User: The target is the bacterial oxygen regulatory protein NreC, possibly just one domain of it: MTRARIVIADDHQILAEGIRSLLEPEFEVVAVVSDGRQLVAAAKEHLPDAIVADISMPSLNGIEAAALVRSAGVSAKIVFLTMHKDVAYARRAMESGAAGFVLKHSVSSELVTAIREALQGKTYITPLIAGELLDSYRGGDARSGDSTTRLTVRQREVLQLIAEGLSAKEVAAALKISVRTAEAHKARILESLGLQSTAELVQFAIRSGLISIE

The starting design is a 63-residue minibinder: MSPEKRRMYDEAIRLGREYASPEEYVALRDLLRAVAANGTLTARALRRLLRALRKQARRVLAQ

Folding the sequences together gives this model.
């Protein structure tokens, strides 16, 4: 009998090692990675049964990384972790087809169960968040659709970096493109979203769940 | 728990309290307690954890 194979993605190395220790008695942890690009590479290389990913990873958040994993034909069940009780993040995670959503404060008591249920085709949501998520759907609000779906993956990467406070020069360095190209991306993102400033981009990124307020 | 593992466990808690964010520390402490209570905490796991904590300490001290 073989253990289910897990990839862990979290830029908080301390927590990632704790999570590995929690999972190793029942699961085979085949990789621990620290950003969304590494997650995509590890998922393609290892073809895990499940992925445990921090939703708020820098540069390429976990939701966007999961979309790329799925696009690559990897069928791993995805359980997201977050520090935040942000309903917008929970909603985006579940809309992305995630099999689980667990608060990092609850991983010691909930994560193993969440993975077992995900592997059985069920979905697990930390109870604290589940009620708030359900209330967000019952509120009857016609939320503006997730406007980030109008952006390409590269544009979402650029938006995330800008929202994290990086200048155009820093975005260019991070993506290994010219500063002029980074400025062009920002301009196209502003136009696509109908926004006019970096401050509005940051507010949009928070509203859409691309980044979270801590 | 062996004396070596106990020393590493205590050191991990100390470094976490001093150099990890409060939220990371609480999560780490709870994880370590759960894994230790299950009897599955290995010296290798503690060494990996200490490496990560010492790296974080260096980053904090470089600021």
């Amino acid at each position: 009998m073989t253990r289910a194979r897990i990839v862990i993605a979290d830029d908080h190395q301390i927590l990632a090692e704790g999570i590995r220790s929690l999972l190793e008695p029942e699961f085979e942890v085949v990789a621990v990675v620290s950003d969304g690009r590494q997650l995509v590479a590890a998922a393609k290389e290892h073809l895990p049964d499940a992925i445990v990913a921090d939703i708020s990873m820098p540069s390429l958040n976990g939701i966007e990384a999961a979309a790329l994993v799925r696009s690559a034909g990897v069928s791993a069940k995805i359980v997201f972790l977050t520090m935040h009780k942000d309903v917008a993040y929970a909603r985006r995670a579940m809309e992305s087809g995630a099999a689980g959503f667990v608060l990092k404060h609850s991983v010691s008591s909930e994560l193993v169960t969440a993975i077992r249920e995900a592997l059985q085709g069920k979905t697990y949501i930390t109870p604290l968040i589940a009620g708030e998520l359900l209330d967000s759907y019952r509120g009857g609000d016609a939320r503006s659709g997730d406007s980030t779906t109008r952006l390409t993956v590269r544009q979402r990467e650029v938006l995330q970096l800008i929202a994290e406070g990086l200048s155009a020069k820093e975005v260019a360095a991070a993506l290994k493109i010219s500063v002029r190209t980074a400025e062009a991306h920002k301009a196209r993102i502003l136009e696509s979203l109908g926004l006019q400033s970096t401050a509005e981009l940051v507010q949009f990124a928070i509203r859409s769940g691309l980044i979270s307020i801590e | 728990m062996s004396p070596e593992k106990r020393r590493m466990y205590d050191e991990a808690i100390r470094l976490g309290r001093e150099y990890a964010s409060p939220e990371e520390y609480v999560a780490l402490r709870d994880l370590l307690r759960a894994v230790a209570a299950n009897g599955t905490l290995t010296a290798r796991a503690l060494r990996r954890l200490l490496r990560a904590l010492r790296k974080q300490a260096r980053r904090v001290l470089a600021q």

What is the site like?

Advisor: It is mostly helical. NreC's Ile14, Leu15, Gly18, Ile19, Leu22, Met83 and Val107 offer nonpolar surface, alongside charged Glu17, Arg20, Glu24 and Lys104. The binder faces it with helices 2 and 3. All structures here are predicted, and every verdict on binding is computed from them rather than measured.

User: The first trial makes E24T and L31I in helix 2. How does it fare?

Advisor: It ranks far better than the start and becomes the best design so far. Binder residue 24 trades its contact with the target's His12 for one with Ile14, which plausibly suits threonine's methyl group. Ile31 keeps leucine's contacts with the target's Gly18, Val107 and Ser108 but leaves Leu22, and the binder's Leu28 comes off Ile14. Both mutations carry forward, though neither can be credited alone.

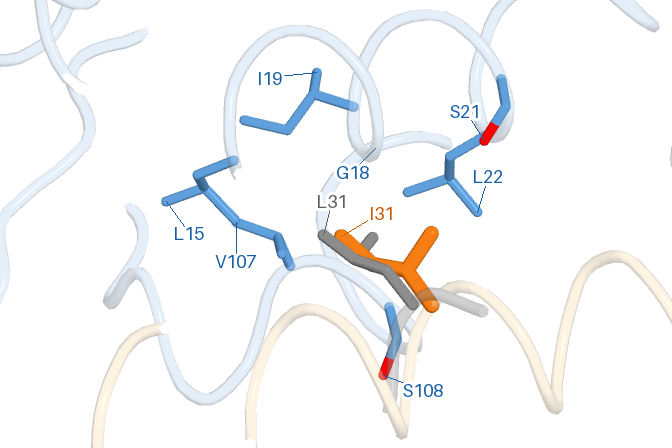
L31I is shown with the old side chain in gray, the new one in orange and target residues, including Gly18, Leu22 and Val107, in blue. Only one of the repeated predictions is pictured each time, with dashes for its possible hydrogen bonds; the text follows the consensus of the predictions, so the two can differ.

User: What about A45L with L49F, in helix 3?

Advisor: The predicted loss is large, and the pair is dropped. Ala45 had only grazed the target's Ser21, and Leu49 its Ile14 and Glu17. Now the model cannot place the binder reliably. Two larger side chains may crowd the interface, but either could be responsible.

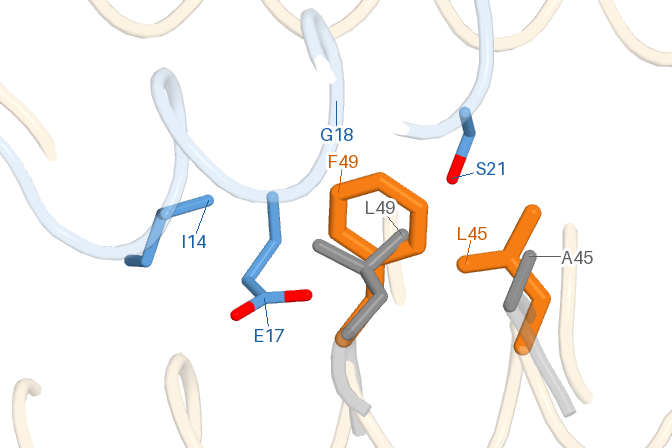
A45L and L49F appear with the target's Ile14, Glu17, Gly18 and Ser21.

User: And V35M in helix 2, with T40R in the following loop?

Advisor: Predicted affinity is about the same, so neither is kept. Met35 retains valine's contact with the target's Leu22 and adds Ser21, while Arg40 lies against Pro25 as threonine did. The binder's Ile31 also reaches Leu22. These extra contacts bring no evident net benefit.

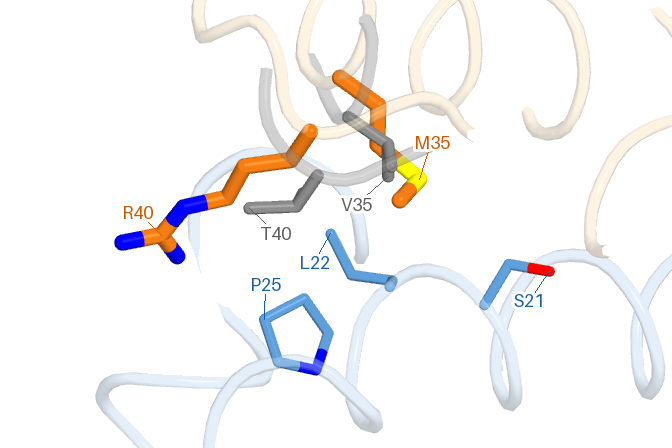
V35M and T40R are drawn beside the target's Ser21, Leu22 and Pro25.

User: What does I31M do by itself?

Advisor: It ranks level with the best design so far, and Ile31 stays. Methionine keeps the target's Gly18, Val107 and Ser108 and extends to Ile19 and Leu22. The cost of ordering a flexible side chain may offset that wider reach.

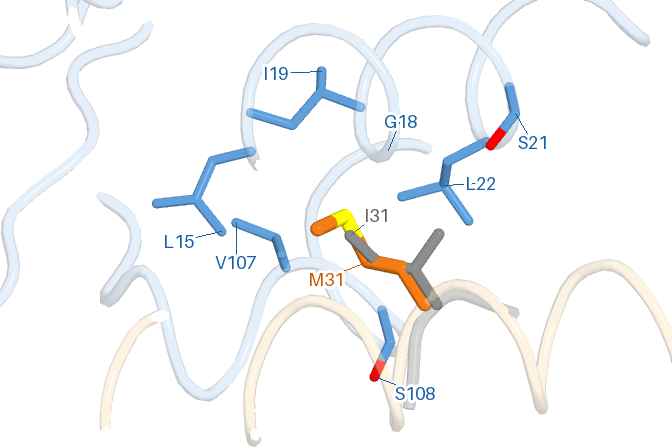
I31M is shown among target residues including Gly18, Ile19, Leu22 and Val107.

User: How does V35A fare together with L53Q?

Advisor: Predicted affinity decreases sharply, and both are discarded. Shortening residue 35 removes its contact with the target's Leu22. On helix 3, Gln53 still meets the target's Ile14, but offers a polar amide where leucine offered hydrocarbon. Either change could weaken hydrophobic packing, and a new contact between the binder's Ala45 and the target's Ser21 does not compensate.

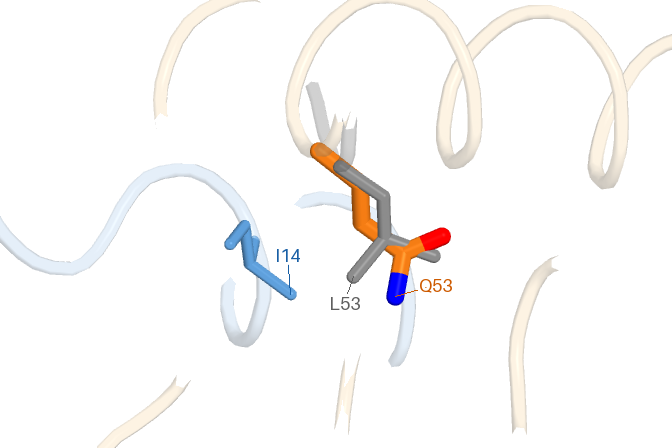
L53Q appears next to the target's Ile14.

User: What happens with T40S in the loop?

Advisor: The mutation is computed to be neutral, so Thr40 remains. Serine rests against the target's Pro25 just as threonine and arginine do, suggesting that this contact asks little of the side chain.

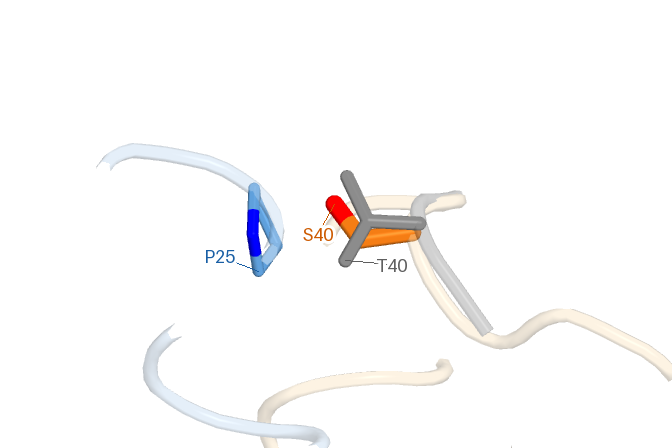
T40S is drawn with the target's Pro25.

User: And D30Q, in helix 2?

Advisor: The ranking hardly moves, and Asp30 is retained. Aspartate skims the target's Ser108, and glutamine skims both Ser108 and His105. With such marginal contact, the charge here seems to matter little.

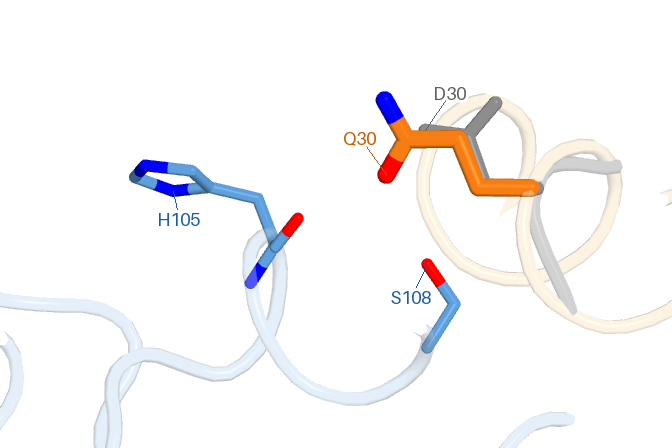
D30Q is shown near the target's His105 and Ser108.

User: The next trial pairs E23N with T24M. What is the result?

Advisor: This variant is far less likely to bind, by the model, and is set aside. Asn23 keeps glutamate's contact with the target's Met83. Met24 spreads over the target's His12, Ile14 and Leu15, where threonine met only Ile14. The contacts do not explain the loss, and the two mutations' effects cannot be separated.

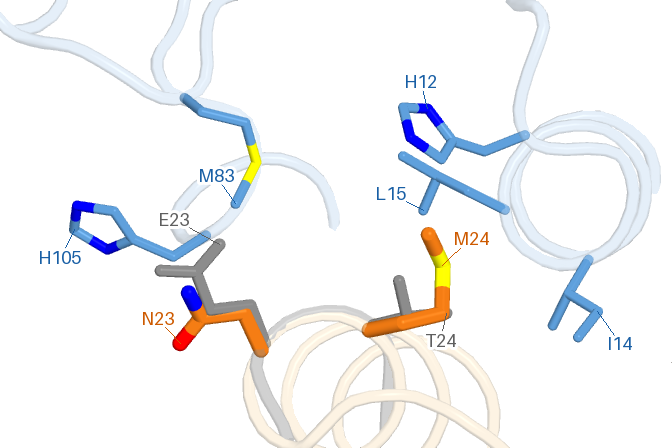
E23N and T24M appear with the target's His12, Ile14, Leu15, Met83 and His105.

User: What about R48E and Q56W, in helix 3?

Advisor: Together they are computed to be strongly unfavorable, and neither is kept. Arg48 had formed salt bridges with the target's Glu17 and Glu24, despite lying near its positive Arg20, and Gln56 had rested on Ile14. The variant has no dependable predicted placement. Glutamate could repel the two acidic residues, and tryptophan could be too bulky, but this trial isolates neither effect.

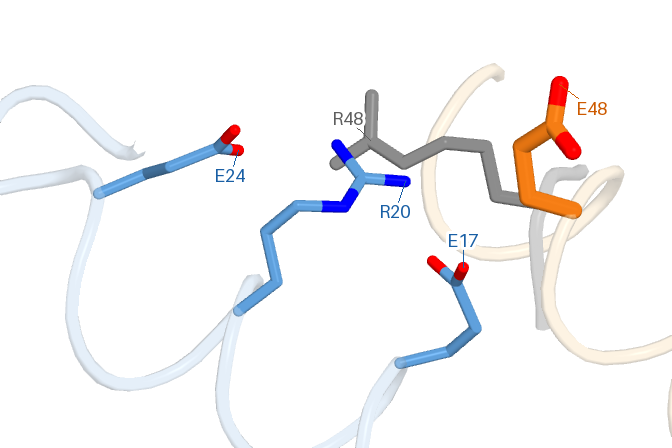
R48E is drawn with the target's Glu17, Arg20 and Glu24.

User: How does L49I compare?

Advisor: It ranks better and becomes the best design so far. Leucine only brushed the target's Ile14 and Glu17, whereas isoleucine settles against Glu17 and Gly18. Branching nearer the backbone probably helps fill the space beside glycine, which has no side chain. The binder's Ile31 also gains the target's Ile19, although Arg48 loses its salt bridge to Glu17.

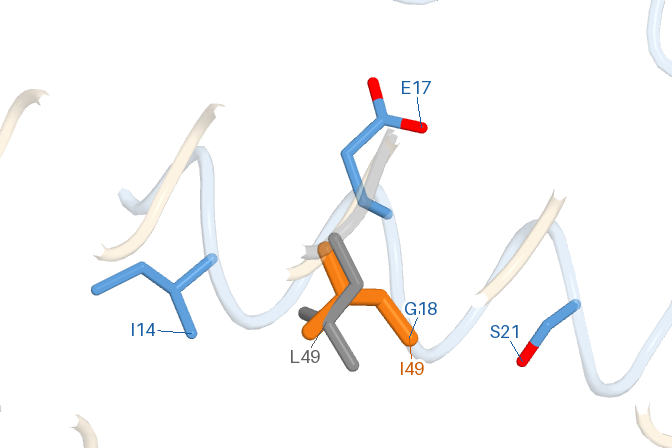
L49I is shown with the target's Ile14, Glu17, Gly18 and Ser21.

User: And A20S, in the loop before helix 2, combined with I49L?

Advisor: That is a predicted loss, so Ala20 and Ile49 stay. Ser20 grazes the target's Ile14 much as alanine did, while Leu49 returns to glancing contacts. The binder's Ile31 loses Ile19, and Arg48 swaps its packing against the target's Glu17 for a salt bridge. Since the previous trial isolates position 49, the reversion is the likely cause, though serine may contribute.

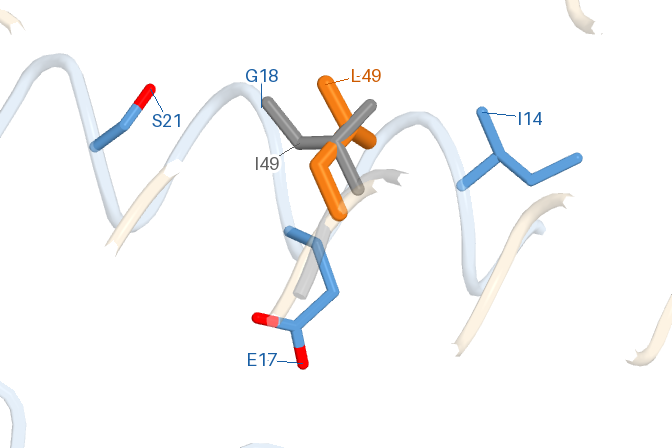
I49L appears beside the target's Ile14, Glu17, Gly18 and Ser21.

User: What does A27I do in helix 2?

Advisor: Predicted affinity increases, making this the best design so far. Alanine scarcely reached the target's Leu15 and Lys104. Isoleucine sits firmly against both, as well as Met83 and His105, and the binder's Thr24 now meets Leu15 too. The larger hydrophobic side chain appears to fill a space that alanine left open.

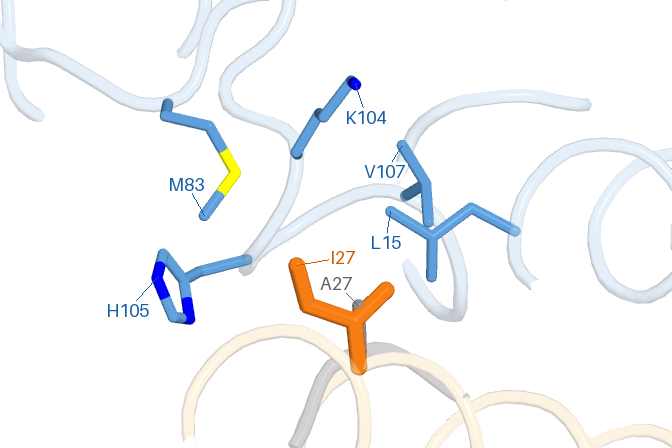
A27I is drawn among the target's Leu15, Met83, Lys104, His105 and Val107.

User: What about A43T, in helix 3?

Advisor: There is no appreciable predicted change, and Ala43 stays. Neither residue makes lasting contact with the target, which probably explains the tolerance. The binder's Ile31 loses the target's Ile19, so that contact alone seems not to decide the ranking.

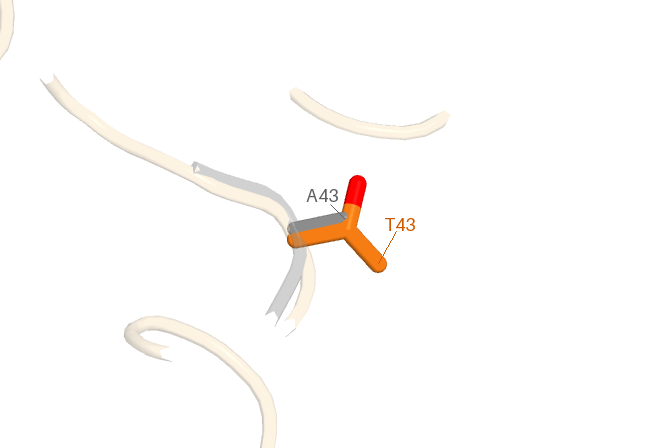
A43T is shown with no target residue close enough to draw.

User: How does R48V fare?

Advisor: It ranks worse, so Arg48 is kept. Valine still touches the target's Glu17, but gives up the salt bridge to its Glu24 and the contact with Arg20. The binder's Ile31 and Ile49 also lose the target's Ile19 and Gly18, respectively. Arginine's reach and charge apparently outweigh any repulsion from Arg20.

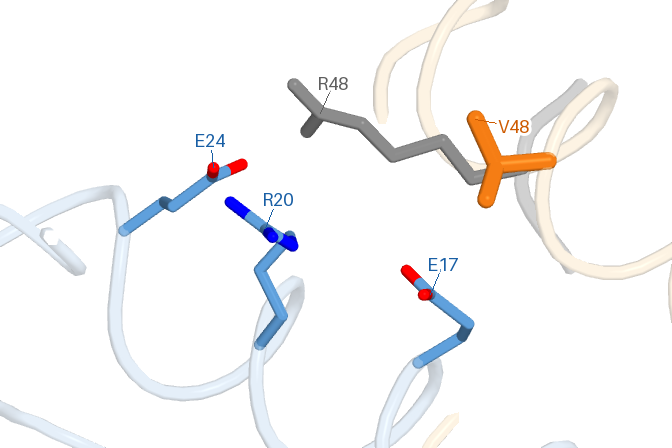
R48V appears with the target's Glu17, Arg20 and Glu24.

User: And Q56R?

Advisor: By the model, it is about equally likely to bind, and Gln56 remains. Both side chains lie against the target's Ile14, perhaps through their methylene groups, which would leave the added charge with little role.

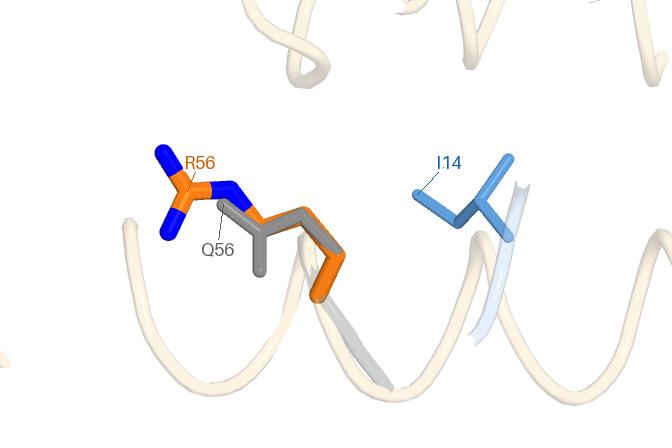
Q56R is drawn beside the target's Ile14.

User: What happens with A20K?

Advisor: It is computed to be unfavorable and is not adopted. Alanine lightly touched the target's Ile14, while lysine finds no stable partner. The binder's Tyr19 now meets Ile14, Gln56 leaves it, and Ile31 loses the target's Ile19. A long, charged residue in this loop may shift how the binder sits.

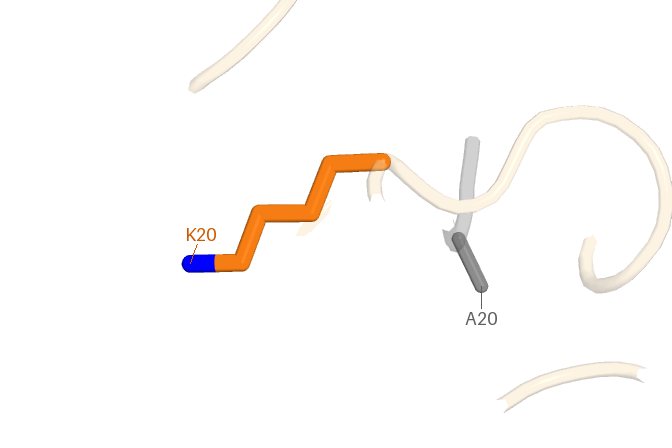
A20K is shown with the old binder laid onto the new pose and no target residue close enough to draw.

User: Which design ranks best overall?

Advisor: The one carrying E24T, A27I, L31I and L49I, which ranks far better than the start and has a confidently predicted interface. Its sequence is: MSPEKRRMYDEAIRLGREYASPETYVILRDILRAVAANGTLTARALRRILRALRKQARRVLAQ

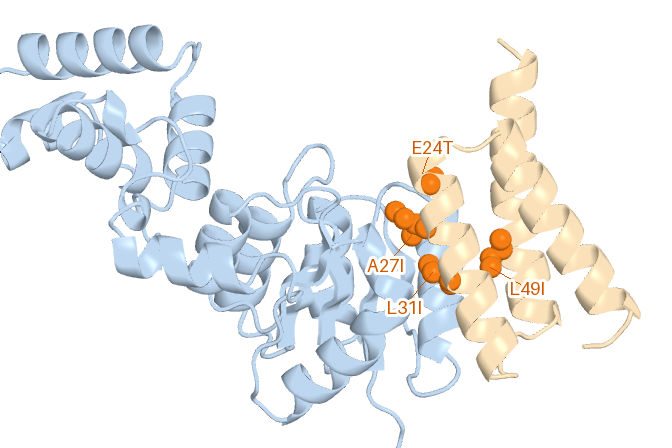
The whole final complex has the target in pale blue, the binder in pale orange and side chains that differ from the start as orange spheres.

User: What does this target want from a binder?

Advisor: The predictions favor closely fitting aliphatic side chains on both helices. The clearest cases are the binder's Ile27, against the target's Leu15, Met83, Lys104 and His105, and Ile49, against Glu17 and Gly18. Binder position 31 takes isoleucine or methionine over the target's Gly18 and Val107. Thr24 and Leu53 at the target's Ile14, and Val35 at its Leu22, are also favored, though that evidence comes from paired mutations. At position 48, the model prefers a long, positive arginine that reaches the target's Glu24.

Binder positions 30, 40, 43 and 56 tolerate the single polar swaps tried. The predictions disfavor valine at 48, lysine at 20, and the pairs A45L with L49F, V35A with L53Q, E23N with T24M, and R48E with Q56W. Fit appears to matter more than reach, since longer side chains often add contacts without any predicted gain.